# Side-chain substitutions in a minibinder against a DUF6876 protein

The target was a DUF6876 domain-containing protein from Rhodospirillales, of which the chain shown may be a single domain.

Target sequence: MPDTQRASADELRATIEQALAQHSGSLERFRHWAKRIIYTPGVADMAEICCAYWLIDLVASHQVNPSVRAEEFQVWTLTVAADRTALAVGDDGNGHGVARQVIEFTDFPLNEIKLYLDQGTLMLPGEY

The binder was a 64-residue miniprotein.

Starting design: KKYEVYDIDFPEARLLSDETLGNLFLLMIEEIGEDLGKKVIKKLIEAKKSGKPFKVRVYKEIKN

Co-folded model of the target and the binder:
Amino acid sequence: MPDTQRASADELRATIEQALAQHSGSLERFRHWAKRIIYTPGVADMAEICCAYWLIDLVASHQVNPSVRAEEFQVWTLTVAADRTALAVGDDGNGHGVARQVIEFTDFPLNEIKLYLDQGTLMLPGEY
Amino acid sequence: KKYEVYDIDFPEARLLSDETLGNLFLLMIEEIGEDLGKKVIKKLIEAKKSGKPFKVRVYKEIKN
Repeated sequence: MPDTQRASADELRATIEQALAQHSGSLERFRHWAKRIIYTPGVADMAEICCAYWLIDLVASHQVNPSVRAEEFQVWTLTVAADRTALAVGDDGNGHGVARQVIEFTDFPLNEIKLYLDQGTLMLPGEY
Repeated sequence: KKYEVYDIDFPEARLLSDETLGNLFLLMIEEIGEDLGKKVIKKLIEAKKSGKPFKVRVYKEIKN
């Protein structure tokens, strides 16, 4: 990959990450239609910037499993591979995985993102 | 009569994976019942295939 294109891609990711890092907490909440989770303005901003409302849906969808729903604190990590496949992993905050989902294709702009689901509220780490 | 309102909105339906759709269907059954859930998921799958956004408001009567 040419250095100019790699630097431009790195610069874009840093810009997105910096914008998301501005979220430090708020009282406003948005409800997922299934009522299993709510989410913060930071998560909504992430979904708009990254075209990633599907990621909110993915996290909500796994709460259908009682063993996942029973974990009051969950860390959801999306990791995007060079071939545009991705893996979403939910864990209990101590590295013990409780859910995983392979995504066969995504144009998600970041190489990785973490979201915290704390007592049903999905948030960016900076909002925790 | 009172109603529970579900605003089911998938602006990027084409990006939903099959596994996510399957789990969402189970949530639909739990929240709005099997009959309505089946109708909604069929339309969502159509929206995913056509690449169109999906948005529907469902009113479910609250019963004793």

The site combined a target loop carrying W33, A34, K35 and R36, a helical stretch running from Y53 to V64, and Q101 on a strand. The binder's first strand lay against W33 and K35, its following loop reached Y53 and W54, and its first helix extended from Q101 past D57, S61 and V64 to R36.

All structures and outcomes here came from prediction, not from laboratory measurement. Each variant was made from the best design so far, called the incumbent, and compared with it.

## 1. P11L

P11, in the binder's loop, packed on the target's Y53. With leucine in its place, the modelled interface deteriorated, and the starting design remained the incumbent.

L11 made no steady target contact. Binder E12 gained a hydrogen bond to the backbone of W54, but binder T20 lost its packing on D57. Proline restricts the backbone and sits well against aromatic rings, and leucine probably replaced neither function.

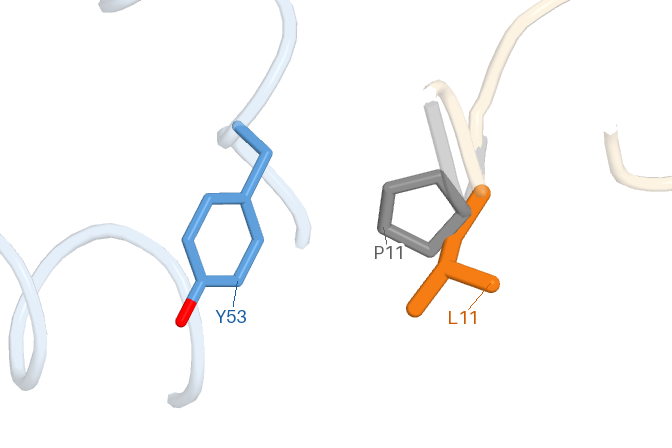
P11L beside target Y53, with the old side chain in gray, the new one in orange and target residues in blue. Each close-up shows one of several predicted models, with close polar atoms joined by dashes; a bond that most other predictions lack is treated as absent in the text.

## 2. V56T

V56 sat on the binder's second strand, with no steady target contact. Computed binding held about level with threonine there, and the substitution was not kept.

T56 likewise stayed clear of the target, and contacts elsewhere shifted only modestly. Threonine has nearly the shape of valine and also suits strands, which may explain the tolerance.

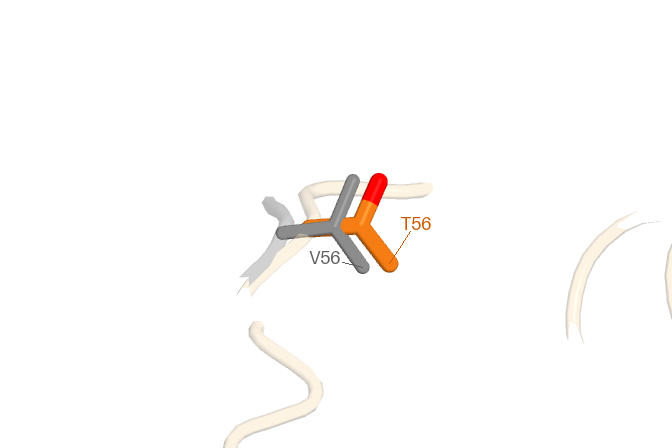
V56T, with no target residue near enough to be drawn.

## 3. L26F

L26, on the binder's first helix, rested on the target's V64. Changing it to phenylalanine sent computed binding down, so the incumbent stood.

F26 still packed on V64, and binder R14 even gained a salt bridge with target D107. These contacts did not explain the decline, although a rigid ring may have fitted the small valine less well than leucine did.

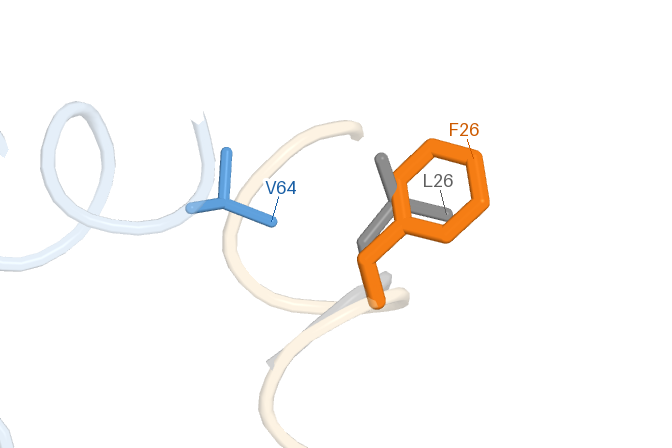
L26F next to target V64.

## 4. E4Y

E4, on the binder's first strand, packed against the target's K35 and formed a salt bridge with it. The modelled interface deteriorated when it became tyrosine, and glutamate was retained.

Y4 hardly reached K35. An aromatic ring can lie along a lysine side chain, but here it apparently offered nothing to replace the attraction between opposite charges.

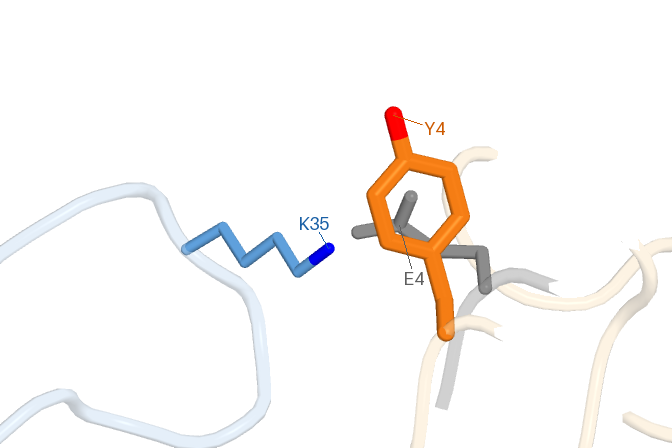
E4Y near target K35.

## 5. E4Q

The same binder glutamate, the partner of target K35, was next replaced by glutamine. Computed binding went down, leaving the incumbent unchanged.

Q4 only grazed K35. Binder L27 also lost its packing on A34, while E12 gained a hydrogen bond to the backbone of W54. Because glutamine keeps roughly the size of glutamate but is neutral, the comparison pointed to charge as the useful property.

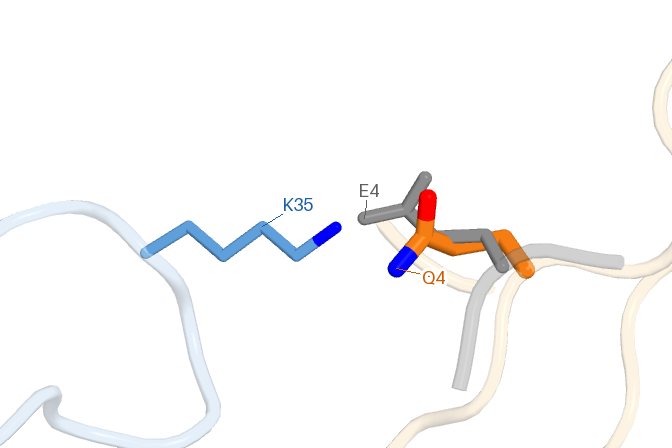
E4Q near target K35.

## 6. E12K

E12, in the binder's loop, packed on target C51 and hydrogen-bonded to the backbone of A52 and Y53. Lysine at this position made the modelled interface deteriorate and was not carried forward.

K12 merely brushed C51 and D107. Nearby, binder P11 came off Y53, and L16 came off W54 and D57. A carboxylate can accept hydrogen bonds from backbone NH groups near the start of a helix, whereas lysine cannot, so the loop had probably lost an anchor.

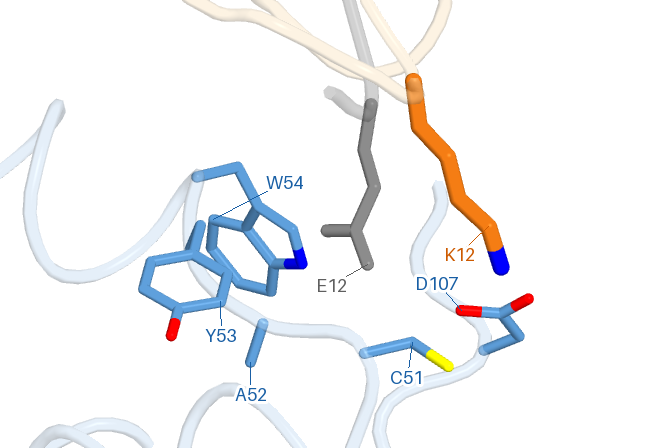
E12K with target C51, A52, Y53, W54 and D107.

## 7. E31W

E31, late in the binder's first helix, packed on target A34 and formed a salt bridge with R36. With tryptophan there, computed binding went down sharply, and the incumbent stayed.

W31 packed on K35 instead, and binder L24 picked up W33. Neither contact evidently made up for the change. A bulky, neutral ring seemed a poor match for a target loop bearing both lysine and arginine.

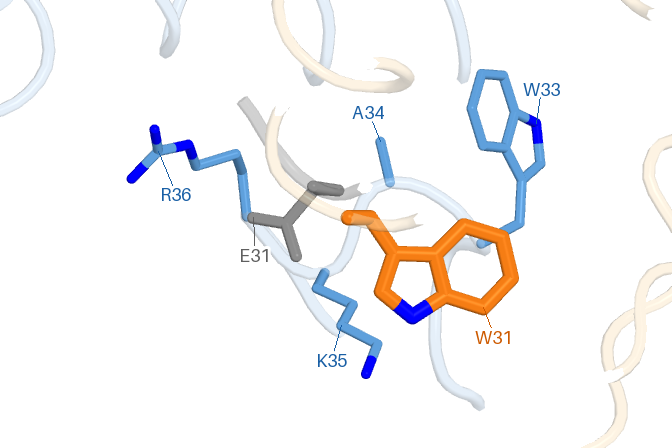
E31W beside the target loop of W33, A34, K35 and R36.

## 8. G37A

G37 lay in the binder's second helix and had no steady contact with the target. The modelled interface improved with alanine, and this variant became the incumbent.

A37 made no steady target contact either, but binder L24 now packed on W33. Alanine favors helices more than glycine does and adds a methyl group for internal packing. The benefit was therefore probably indirect, arising from a firmer fold behind the binding face.

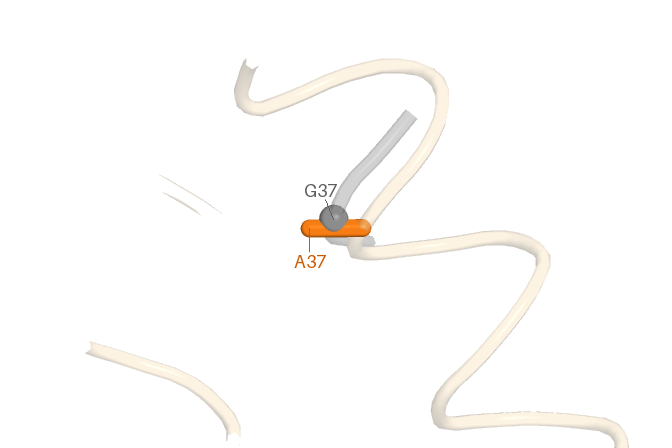
G37A, with no target residue within drawing range.

## 9. E19S

E19, near the start of the binder's first helix, packed on target Q101. Serine brought a large deterioration in the modelled interface, so the G37A design remained the incumbent.

S19 still packed on Q101 and formed hydrogen bonds to Q101, E104 and the backbone of V102. Other contacts appeared too, but binder E12 lost its packing on Y53, and both L16 and T20 lost theirs on D57. The short side chain may have reached its new partners at the expense of the binder's seating on the target helix. Extra hydrogen bonds did not guarantee a better prediction.

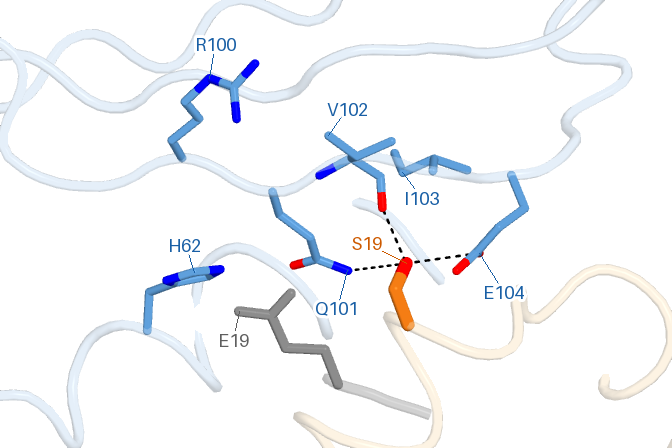
E19S with target H62 and the stretch from R100 to E104.

## 10. E4R

Binder E4, still salt-bridged to target K35 in the incumbent, was changed to arginine. Computed binding went down steeply, and the substitution was discarded.

R4 placed a positive charge close to that of K35. Together with tyrosine and glutamine, this suggested a simple electrostatic reading: removing the negative charge was costly, and reversing it added repulsion.

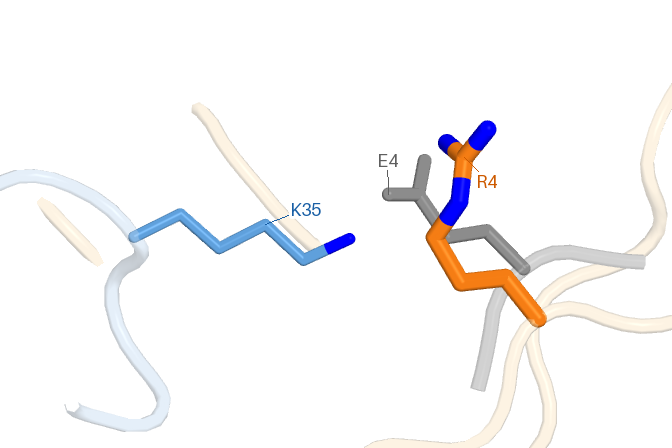
E4R near target K35.

## 11. T20Y

T20, on the binder's first helix, packed on target D57 and hydrogen-bonded to Q101. On its replacement by tyrosine, the modelled interface deteriorated severely, and the incumbent was kept.

The prediction could not place this variant on the target with confidence, so no new contacts could be assigned. Most likely the large ring did not fit the space that threonine had occupied.

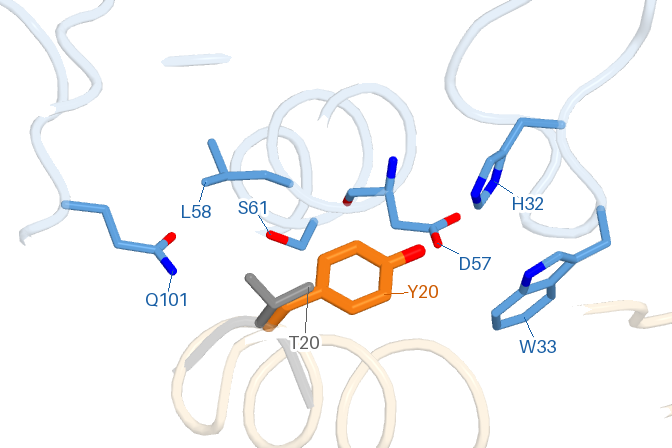
T20Y laid onto the earlier design's pose, among target H32, W33, D57, L58, S61 and Q101.

## 12. I8M

I8, on the binder's first strand, packed on the target's W33. Methionine made computed binding go up by a wide margin, and the design carrying G37A + I8M became the incumbent.

M8 also packed on W33. In the binder's loop, E12 gained packing on W54, R14 a salt bridge with D107, and L15 packing on F105. Binder L16 lost its contact with D57, and E31 its salt bridge with R36. Methionine is unbranched and flexible, and its sulfur interacts well with aromatic rings. It may have settled more closely on the tryptophan and let the loop seat better.

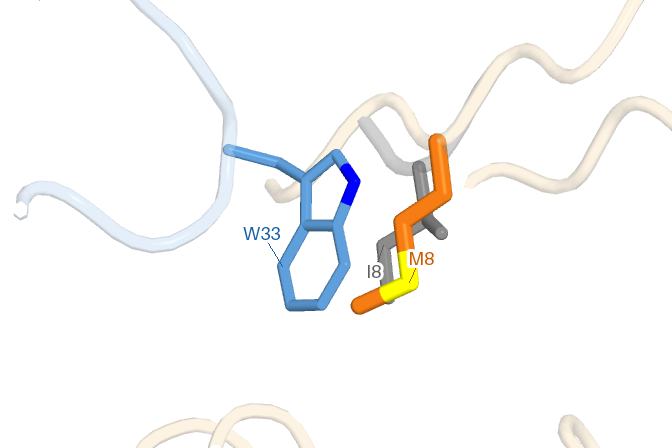
I8M against target W33.

## 13. S17D

S17, in the binder's loop just before the first helix, hydrogen-bonded to target Q101. Computed binding went down substantially with aspartate, and serine stayed.

D17 retained a hydrogen bond to Q101, so the contacts alone did not account for the drop. One possibility was the cost of partly burying a charge where a small neutral hydroxyl had served.

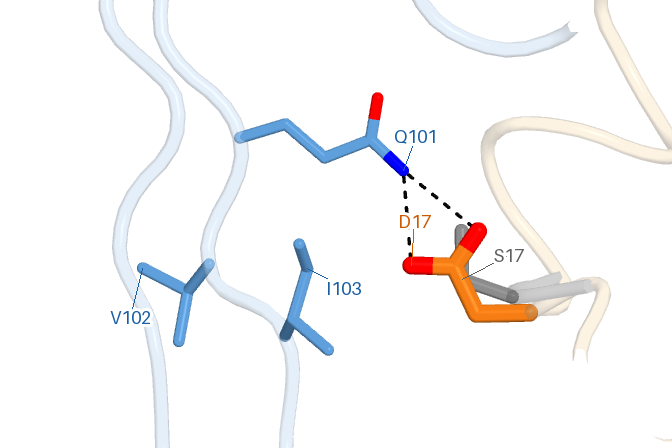
S17D with target Q101, V102 and I103.

## 14. L15N

L15, in the binder's loop, packed on the target's W54 and F105. Asparagine left the modelled interface essentially unchanged and did not displace the incumbent.

N15 kept the contact with W54 but not with F105, while binder L16 regained D57. Either these changes offset each other or the F105 contact contributed little. In both cases, a strongly hydrophobic residue seemed unnecessary here.

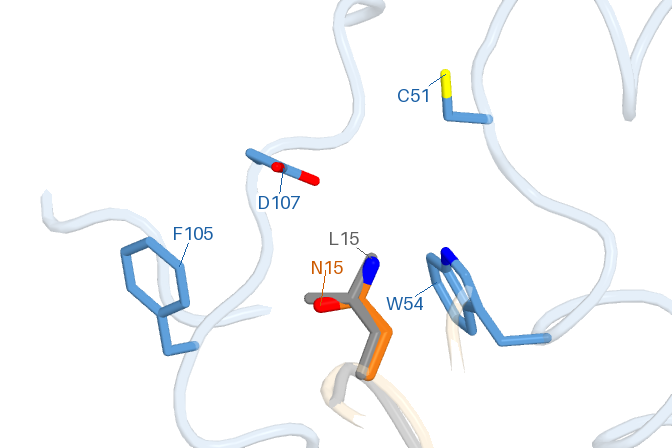
L15N with target C51, W54, F105 and D107.

## 15. L27Y

L27, on the binder's first helix, packed among target W33, A34, R36 and V64. The modelled interface deteriorated greatly with tyrosine, which was not adopted.

Y27 kept W33, A34 and R36 and added a hydrogen bond to the backbone of A34, but lost V64. The binder loop's packing from E12 to W54 and from L15 to F105 disappeared, as did the salt bridge between R14 and D107. Although L16 regained D57 and E31 regained R36, the larger ring had plausibly nudged the binder out of its better position.

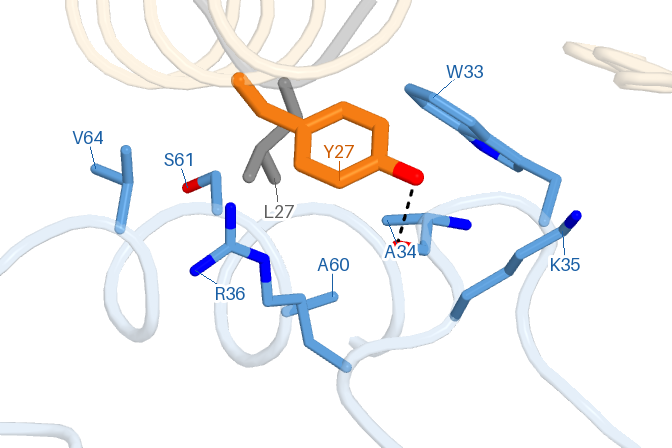
L27Y among target W33, A34, K35, R36, A60, S61 and V64.

## 16. T20L

Binder T20, which lay on target D57 and hydrogen-bonded to Q101, was next changed to leucine. A large fall in computed binding followed, and the incumbent held.

L20 packed on W54 and L58 in place of threonine's partners. Binder N23 lost S61 and V64, and L24 lost W33, despite added contacts with K35 and R36 elsewhere. The longer side chain could not form the hydrogen bond and probably pushed the binder's helix away.

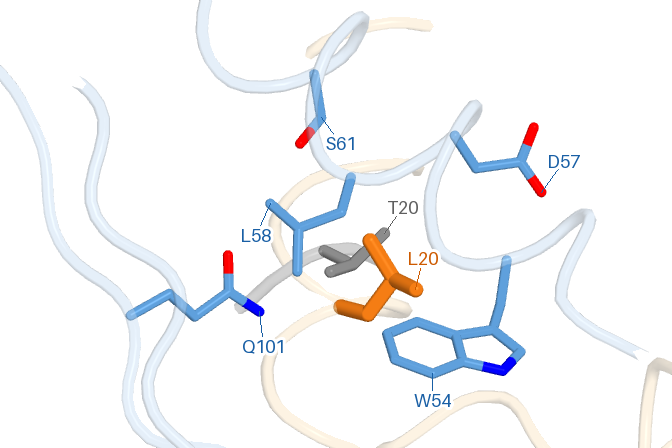
T20L among target W54, D57, L58, S61 and Q101.

## 17. T20N

Asparagine was then tried in place of binder T20, with its contacts to target D57 and Q101. The modelled interface deteriorated markedly, so threonine remained.

N20 hydrogen-bonded to both S61 and Q101, and binder N23 gained a hydrogen bond to the backbone of S61. However, position 20 no longer packed on D57, and binder E19 lost its packing on Q101. Polarity alone was thus insufficient. Tyrosine, leucine and asparagine all extend farther than threonine, suggesting that its compact shape mattered.

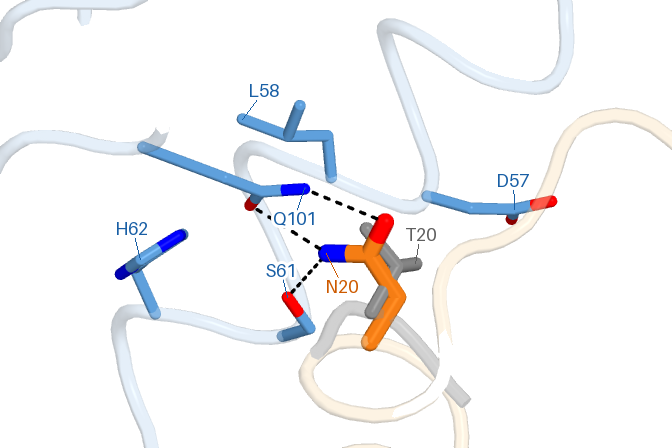
T20N among target D57, L58, S61, H62 and Q101.

## 18. M8F

M8, on the incumbent's first strand, packed on target W33. With phenylalanine, computed binding went down, and methionine was retained.

F8 still packed on W33, so the identity of the partner did not explain the difference. Since both branched isoleucine and rigid phenylalanine fared worse than methionine, an adaptable shape probably counted for more than hydrophobic bulk.

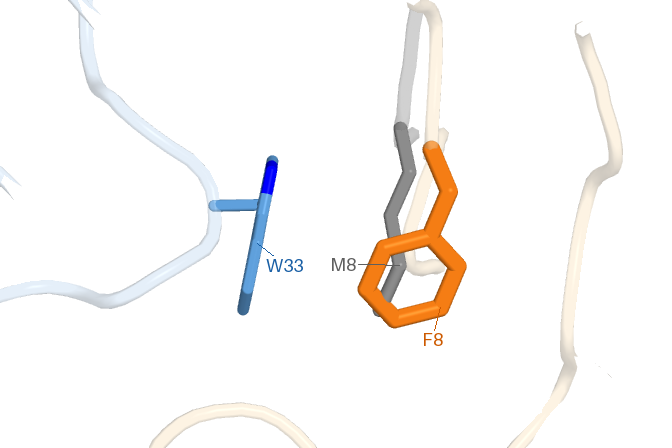
M8F against target W33.

## What the predictions favored at this site

The best design overall carried G37A + I8M. Its interface was confidently predicted, and its computed binding was far better than that of the starting design.

Final design: KKYEVYDMDFPEARLLSDETLGNLFLLMIEEIGEDLAKKVIKKLIEAKKSGKPFKVRVYKEIKN

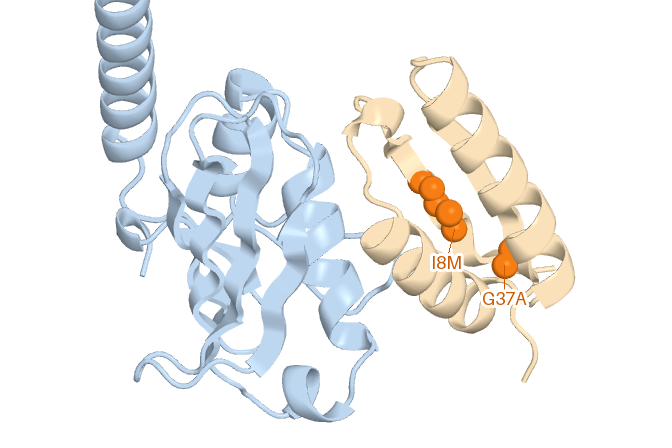
The final complex, with the target in pale blue, the binder in pale orange and the side chains that differ from the start as orange spheres.

The predictions favored a nonpolar cluster around target W33, supplied by binder M8, F10, L24, L27 and M28. Flexible methionine was the best residue tried at position 8, and leucine was preferred to an aromatic ring at positions 26 and 27, beside target V64.

The target's K35 and R36 favored acidic partners. In the final model, binder E4 and E31 paired with K35, and E30 with R36. Near target Y53 and W54, the predictions preferred proline at binder position 11 and glutamate at position 12, which hydrogen-bonded to the target backbone. Around target D57 and Q101, they favored small hydroxyl side chains at S17 and T20, along with the longer E19.

Binder positions 15 and 56 tolerated the polar replacements tried, and alanine was preferred to glycine at position 37, away from the interface. The changes to avoid, according to the models, were removing or reversing the negative charges at positions 4, 12 and 31, adding one at 17, shortening 19 to serine, and putting longer or bulkier side chains at 20, 26 or 27, even when these offered new hydrogen bonds.